# Side-chain replacements in a nanobody against Immunity protein 53

The starting design was a nanobody (VHH) of 124 residues, and its target was Immunity protein 53 from Paenibacillaceae, possibly represented here by a single domain. The modelling could not say reliably how this nanobody sat on the target. All structures and outcomes described here are computational predictions, and none has been checked in the lab.

Target sequence: MKLMHWCFDDDPRGPLDEWNWVEITMTFENGSKRWSILYTPDRLKNSLSRMNIDPPGLFIKHMIIVRSYDESDIERTLRFLESENELLNASKPLN

Starting nanobody: EVQLLESGGGEVQPGGSLRLSCAASGFTLGDYFMSWYRQAPGKQREWVSTINFLGGARYAESVKGRFTISRDNAKNTLYLQMSSLRAEDTAVYYCARYEPGRGRVRDPGAFDVWGQGTLVTVKP

Predicted starting complex, target first:
């Protein structure tokens, strides 16, 4: 299933690097849409360091870790996941 | 049945503090983004804050540094700690459940479950 395009879900009124996380909506060739939450390693580390995790582990569905929130880094990551048939596993279907 | 119930509102002097609670039932609060909104008389609902399922938070500029969103997953409860309250913070405060991917966290149309609200009055 081919990814046609994607967009940020929030209105970008400031630098994306001020955000703790990013959300995107992806539109596929068949018209279906899917959602993912994106983190960079530093932003994920900051979020986890503030959590008092007990039990000491997490399972996070529909998360993609990117090098940065730059559109080119996101685009390249999504295209790689698409080529590996993993994009559907990394995203939540939208109704 | 999925429900949200706000509490903790009341009257307070300027500069005072309140903590609002939002008890969730019928779903696991920690699996969702949760938000606080407020509505002053004669105005539209205004986004206040959002917490994601990892505890990351975003705030409206008008409340940044004064309000803190948090949750207690064991109690299935969302909180809003408000400090340095001002007359313009007077409003009915609502908690809401965000369905990821429905829209923007600043758009109330992206939220599928709302509480009935709790009134906060900051005396002039």
């Amino acid at each position: 299933m081919k990814l046609m395009h994607w967009c940020f879900d929030d209105d970008p009124r400031g630098p994306l690097d001020e955000w703790n996380w990013v959300e995107i909506t992806m539109t596929f060739e068949n018209g279906s849409k899917r959602w993912s939450i994106l983190y960079t390693p530093d932003r994920l580390k900051n979020s986890l360091s503030r959590m008092n995790i007990d039990p000491p582990g997490l399972f996070i569905k529909h998360m993609i870790i990117v090098r940065s929130y730059d559109e080119s880094d996101i685009e390249r990551t999504l295209r790689f996941l698409e080529s590996e048939n993993e994009l559907l596993n990394a995203s939540k279907p939208l109704n | 049945e999925v429900q949200l119930l706000e509490s903790g509102g009341g009257e307070v002097q300027p500069g005072g503090s309140l903590r609002l609670s939002c008890a969730a039932s019928g779903f696991t609060l920690g699996d969702y983004f949760m938000s606080w909104y407020r509505q002053a008389p004669g105005k539209q609902r205004e986004w206040v804050s959002t917490i994601n399922f990892l505890g990351g938070a975003r705030y409206a500029e008008s409340v940044k540094g004064r309000f803190t969103i948090s949750r207690d997953n064991a109690k299935n409860t969302l909180y809003l700690q408000m400090s340095s309250l001002r007359a313009e913070d007077t409003a009915v405060y609502y908690c809401a459940r965000y369905e990821p991917g429905r829209g923007r966290v600043r758009d109330p149309g992206a939220f599928d479950v709302w509480g009935q609200g709790t009134l906060v009055t900051v005396k002039p």

Each variant was compared with the parent sequence, meaning the best design up to that point. All replacements were in the nanobody, and residues of the other chain are identified as the target's.

## F33G/R58N/G103L

This variant combined F33G in CDR1, R58N in CDR2 and G103L in CDR3, and it scored below the parent sequence. It removed an aromatic ring and a positive charge while adding a hydrophobic side chain at a flexible glycine. Neither design had a dependable placement on the target, so contacts could not explain the drop.

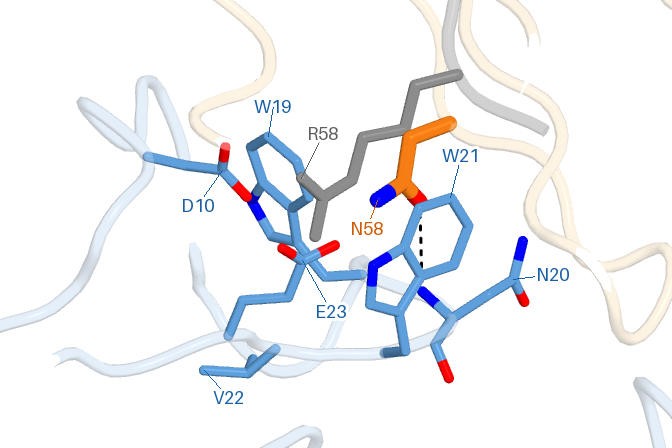
R58N is shown near target D10, W19 and W21, with the old side chain in gray, the new one in orange and target residues in blue. Only one of the repeated predictions is pictured each time, with dashes for its possible hydrogen bonds; the text follows the consensus of the predictions, so the two can differ.

## F33I/F53Y/E99P

With one replacement in each CDR, F33I/F53Y/E99P also scored below the starting design. Position 33 stayed hydrophobic but lost its ring, position 53 gained a hydroxyl, and position 99 exchanged an acid for a backbone-restricting proline. The binding mode remained uncertain, and the effects could not be separated.

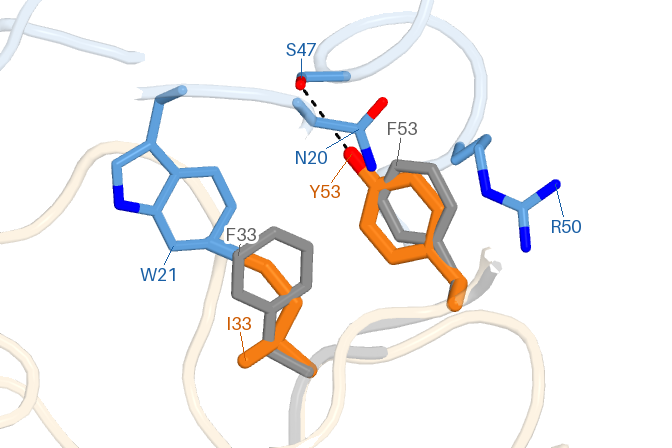
F53Y and F33I are shown with target N20, W21, S47 and R50, with the old binder laid onto the new pose.

## R58W

On its own, R58W in CDR2 scored below the parent sequence. Exchanging a flexible, positively charged side chain for a broad indole ring left the nanobody without a well-defined position, so there were no trustworthy contacts to interpret.

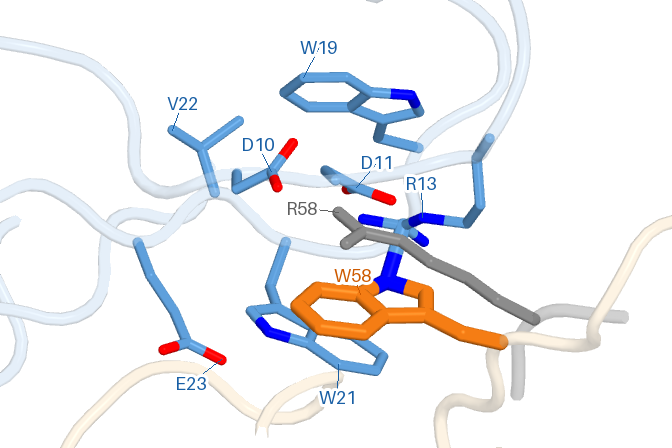
R58W is shown among target residues including D10, R13, W19 and W21.

## R58M/G101Y/V105K

R58M in CDR2, together with G101Y and V105K in CDR3, gave a variant that scored below the starting design. In effect, a positive charge moved from one loop to the other and CDR3 became bulkier. The complex was still too uncertain to suggest a cause, and the starting design remained the parent sequence.

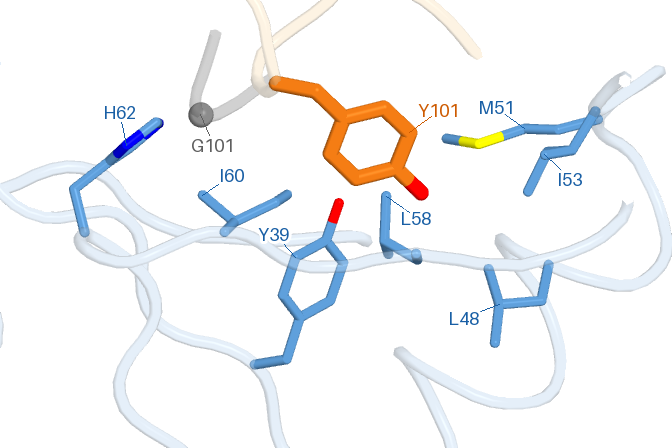
G101Y is shown with target Y39, M51, I60 and their neighbors, with the old binder superimposed on the new pose.

## R104G

The CDR3 replacement R104G scored far above the parent sequence and was carried forward. The nanobody now had a well-defined placement, in which the backbone of G104 hydrogen-bonded to the backbone of target D9.

Arginine might have seemed a natural partner for the target's acidic run of D9, D10 and D11. A plausible reading is that close approach mattered more here than charge. Glycine takes up little room and allows backbone angles that other residues disfavor, either of which could have helped the loop lie against the target.

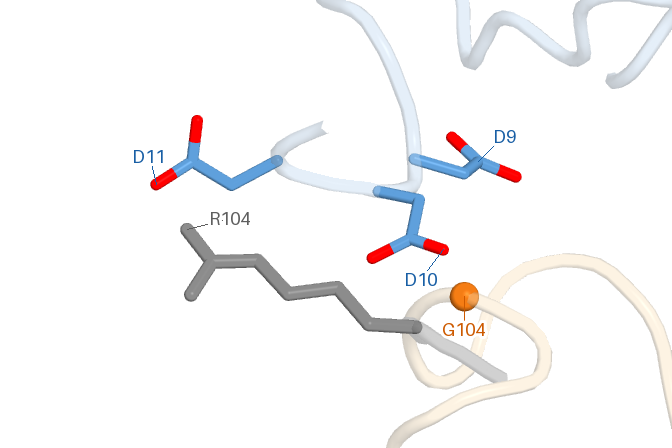
R104G is shown beside target D9, D10 and D11.

## A57T

Adding A57T in CDR2 produced a design that scored above the parent sequence, so it was kept alongside R104G. Both alanine and threonine made a backbone hydrogen bond to target N20, which left the gain unexplained by contacts. Threonine is beta-branched and favors extended conformations, so it may have steadied the backbone that made this bond.

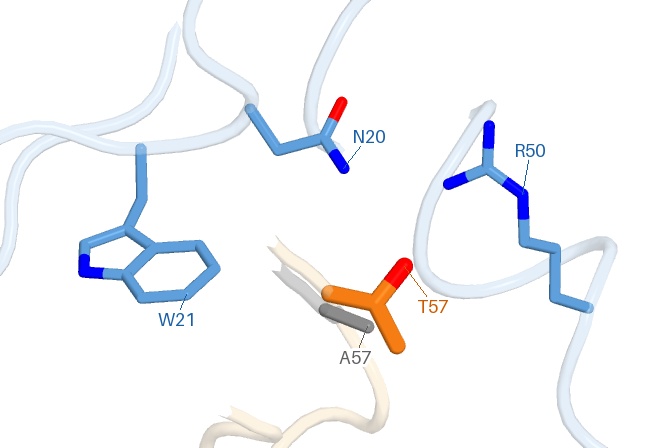
A57T is shown with target N20, W21 and R50.

## Y98A

Y98A, near the start of CDR3, scored below the parent sequence. Tyrosine had rested against target E23 and hydrogen-bonded to it, whereas alanine made no consistent contact.

The effects spread further. Nanobody F33 lost its packing against target W35 and I37, and G104 lost its bond to target D9. New backbone hydrogen bonds, from P100 to target K92 and from V105 to target D10, apparently did not compensate. The result suggested that position 98 needed enough reach to engage target E23.

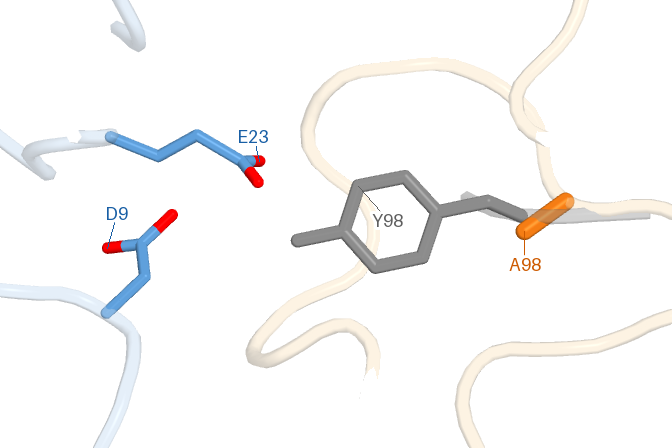
Y98A is shown with target D9 and E23.

## F33Y

The CDR1 replacement F33Y scored far below the parent sequence. Phenylalanine had nestled among target W21, E23, W35 and I37, but with tyrosine the nanobody could no longer be placed reliably.

The two side chains differ only by a hydroxyl. In this largely hydrophobic patch, that group may have lacked either room or a suitably positioned hydrogen-bond partner. A replacement that looks conservative in a sequence can be costly where the side chain is closely surrounded.

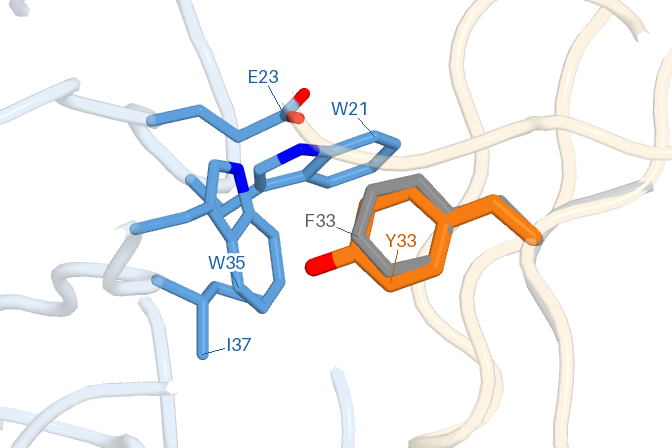
F33Y is shown with target W21, E23, W35 and I37, with the variant laid onto the earlier design's pose.

## G56S/Y98K/R106E

G56S in CDR2 came with Y98K and R106E in CDR3, and the combination scored above the parent sequence. All three were carried forward.

G56 had only grazed target W21, Y39 and S47. Serine packed against that tryptophan and hydrogen-bonded to the other two, a role suited to its small size and hydroxyl. At position 98, lysine replaced tyrosine's hydrogen bond and packing with a salt bridge to the same partner, target E23.

Position 106 was harder to read. Arginine had formed a salt bridge with target D10 and a hydrogen bond to the backbone of target D11, while sitting near the positive target R13. Glutamate packed against target D10 and made a backbone hydrogen bond to it, but brought two negative charges together.

Elsewhere, P100 and V105 gained backbone hydrogen bonds to target K92 and D10, respectively. F33 lost packing against target I37, F53 lost packing against target W35, and G104 lost its bond to target D9. This variant alone could not show which replacement produced the net gain.

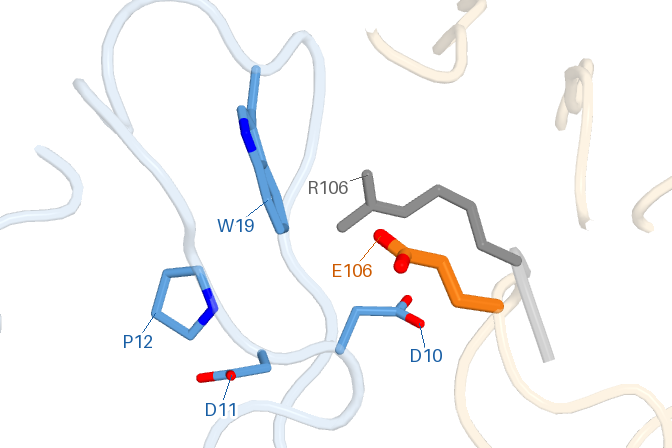
R106E is shown with target D10, D11, P12 and W19.

## G104M

With G104M in CDR3, the design scored far below the new parent sequence. Glycine had only brushed target D9 and D10, and methionine packed against both. However, the neighboring V105 and E106 lost their backbone hydrogen bonds to target D10, and T50 lost its packing against target W21.

F53 regained contact with target W35, and R58 gained a hydrogen bond to the backbone of target W21. Even so, the added bulk seemed to cost more than it contributed, probably by displacing the adjacent CDR3 backbone.

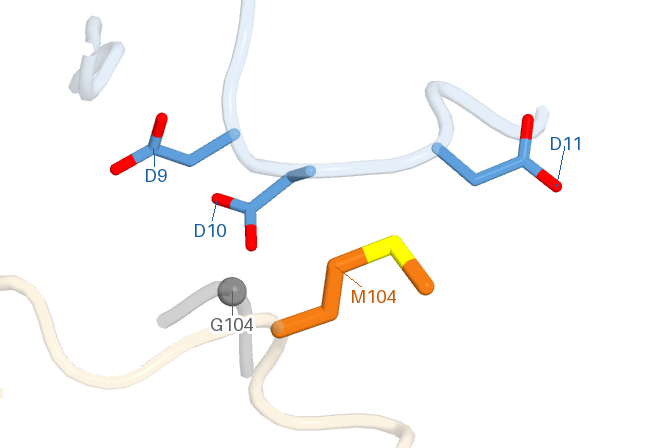
G104M is shown next to target D9, D10 and D11.

## T57A/E106K/D107P

Reverting CDR2 with T57A while making E106K and D107P in CDR3 gave a design that scored far below the parent sequence. Position 57 lost its backbone hydrogen bond to target N20. Despite its complementary charge, K106 only skimmed target D10, without glutamate's packing or backbone bond. P107 lost the faint contact that aspartate had made with the same target residue.

Proline may have reshaped the loop, but its effect was not isolated, and undoing the earlier threonine gain could also have contributed.

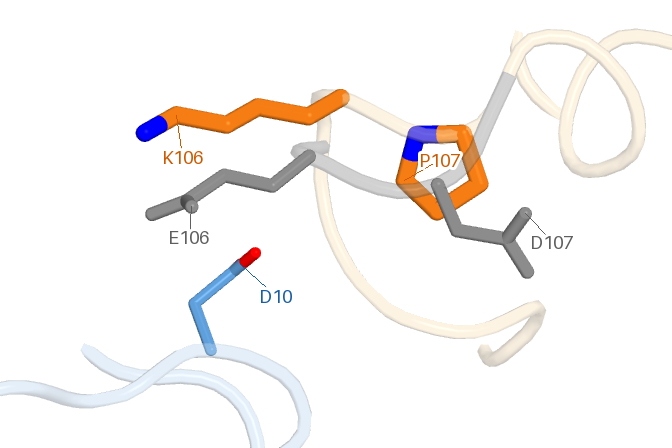
E106K and D107P are shown with target D10.

## K98Y

Restoring tyrosine in CDR3 with K98Y scored below the parent sequence. The salt bridge to target E23 reverted to a hydrogen bond and packing. F33 regained target I37, G104 regained its bond to target D9, and R58 bonded to the backbone of target W21. Meanwhile, P100 lost its bond to target K92, and E106 lost its bond and packing with target D10.

This reversion isolated one part of G56S/Y98K/R106E. Lysine was preferred in this background, plausibly because its charge suited the target's glutamate.

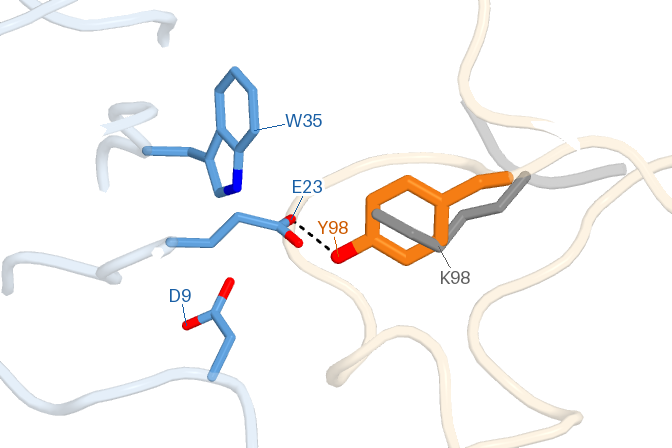
K98Y is shown with target D9, E23 and W35.

## V105R

V105R in CDR3 scored far below the parent sequence. Locally, arginine looked attractive: it kept valine's backbone hydrogen bond to target D10, added a salt bridge to it, and packed against target D10 and W19.

Next door, however, E106 lost its backbone bond and packing with target D10, although their like-charge proximity also disappeared. Arginine may have competed with its neighbor for the same aspartate, but the contacts did not fully account for so large a drop.

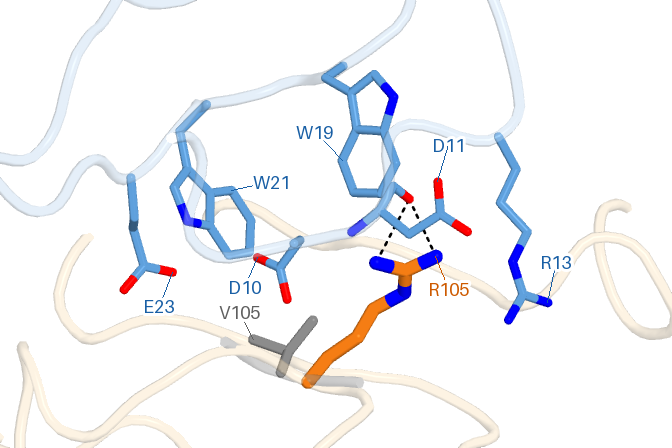
V105R is shown among target residues including D10, R13, W19 and W21.

## F33E/N52T/G55E

The variant pairing F33E in CDR1 with N52T and G55E in CDR2 scored far below the parent sequence and had no reliable binding mode. Previously, F33 had packed against target W21, E23 and W35, while N52 had leaned on target W21 and hydrogen-bonded to target Y39. G55 had made no lasting contact.

Putting a carboxylate among the target's tryptophans and beside its E23 was a likely liability, though either CDR2 replacement could have added to the loss.

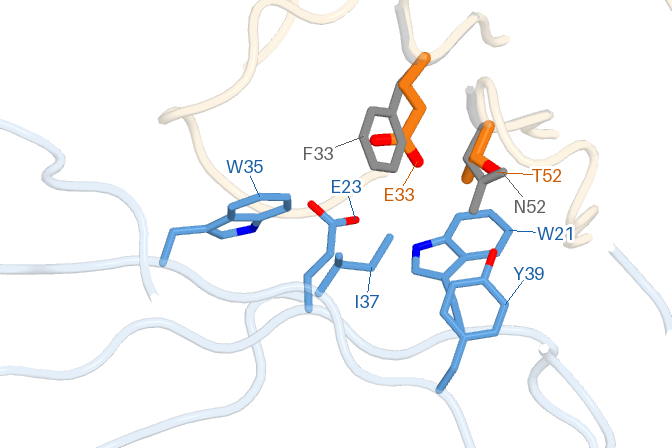
F33E and N52T are shown with target W21, E23, W35, I37 and Y39, with the variant superimposed on the earlier design's pose.

## R58I

The single CDR2 replacement R58I scored below the parent sequence. Arginine had done two jobs, forming a salt bridge with target D10 and lying against target W19 and W21. Isoleucine kept only the contact with target W21. Its shorter, branched side chain presumably could not span the same surface, and it offered no polar tip.

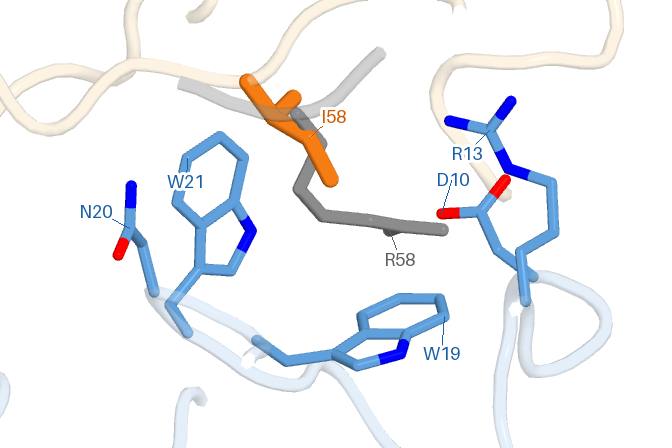
R58I is shown with target D10, R13, W19, N20 and W21.

## R58Q/P100G/R102G

R58Q in CDR2, with P100G and R102G in CDR3, scored about level with the parent sequence and was not adopted. Glutamine lost the salt bridge to target D10, but still packed against target W19 and W21 and hydrogen-bonded to the backbone of target N20 and W21. G100 kept the backbone bond to target K92 while losing proline's packing against target W35. Position 102 made no persistent contact in either form.

Elsewhere, S56 gained packing against target Y39, E99 formed a salt bridge with target K92, and E61 came near the like-charged target E18. Gains and losses may have cancelled, so no individual replacement could be called neutral.

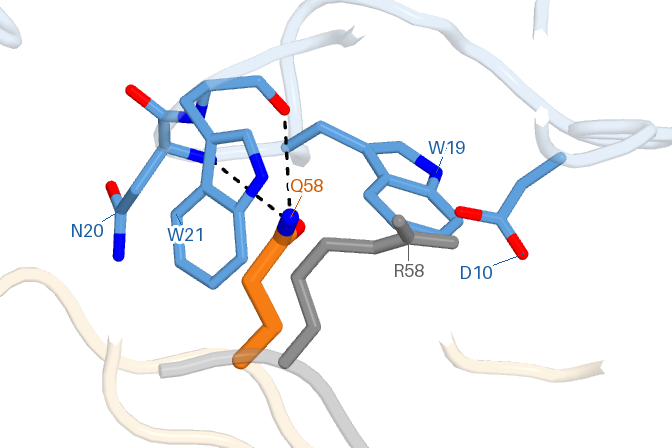
R58Q is shown with target D10, W19, N20 and W21.

## G55W/G101L/G104K

Three glycines were replaced at once, through G55W in CDR2 and G101L/G104K in CDR3, and the result scored far below the parent sequence. G55 had had no regular partner, G101 had lightly touched target E23, W35 and L94, and G104 had lain at the edge of target D9 and D10.

The variant could not be positioned with confidence. Crowding or lost backbone freedom could have been responsible, since sparse contacts at a glycine need not mean there is space to fill.

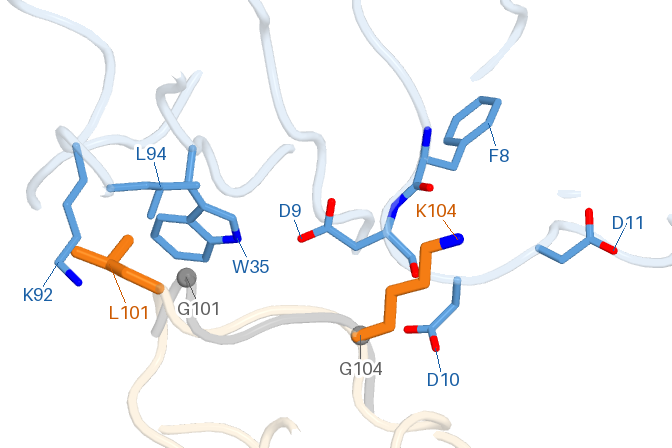
G101L and G104K are shown with target residues including D9, D10, W35 and L94, with the variant laid onto the earlier design's pose.

## F53L/R58Y/G104S

Combining F53L and R58Y in CDR2 with G104S in CDR3 scored far below the parent sequence. F53 had packed against target I37, whereas leucine made only glancing contact with target W35 and I60. Y58 rested against target R13 and W21, giving up arginine's salt bridge to target D10 and its contact with target W19.

S104 hydrogen-bonded to target D10, which glycine had scarcely touched, and G101 gained a backbone bond to target E23. Against that, T50 lost its packing with target W21, and P100 and V105 lost their backbone bonds to target K92 and D10. The losses were too widespread to assign to one replacement.

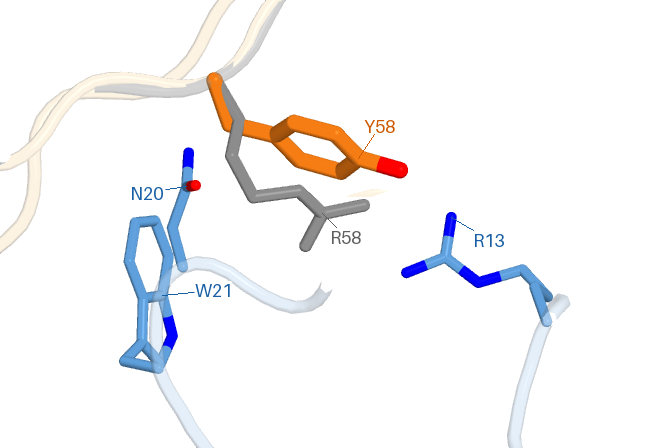
R58Y is shown with target R13, N20 and W21, with the old binder laid onto the new pose.

## G56S/A57T/Y98K/R104G/R106E

The best design overall carried G56S/A57T/Y98K/R104G/R106E. It scored far above the starting nanobody and had a confidently predicted interface.

Final nanobody: EVQLLESGGGEVQPGGSLRLSCAASGFTLGDYFMSWYRQAPGKQREWVSTINFLGSTRYAESVKGRFTISRDNAKNTLYLQMSSLRAEDTAVYYCARKEPGRGGVEDPGAFDVWGQGTLVTVKP

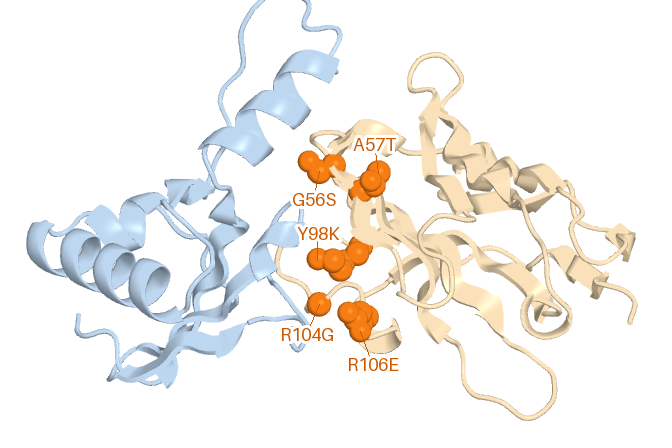
The whole final complex is shown with the target in pale blue, the binder in pale orange and the side chains that differ from the start as orange spheres.

## What this target wants from a binder

The predictions favored hydrophobic contact across target W21, W35, I37 and I60, supplied by nanobody F33, F53, L54 and P100. Around target W21 they favored compact polar residues: T50, N52 and S56 packed there, the latter two also hydrogen-bonded to target Y39, and T57 held target N20 through its backbone. Several of these positions were never varied alone, so their roles rested mainly on modelled contacts.

The target's acids were met by lysine at 98 for target E23, framework K64 for target E18, and R58 for target D10. Position 58 appeared to suit a long, polar-tipped side chain that could also cover target W19 and W21. In CDR3, the favored arrangement had glycine at 104, with the backbones of V105 and E106 engaging target D10.

The predictions argued against even an added hydroxyl on F33, bulk at 104, a short side chain at 98, isoleucine or tryptophan at 58, and arginine at 105. Near the target's acidic loop, they favored preserving backbone fit over adding positive charge.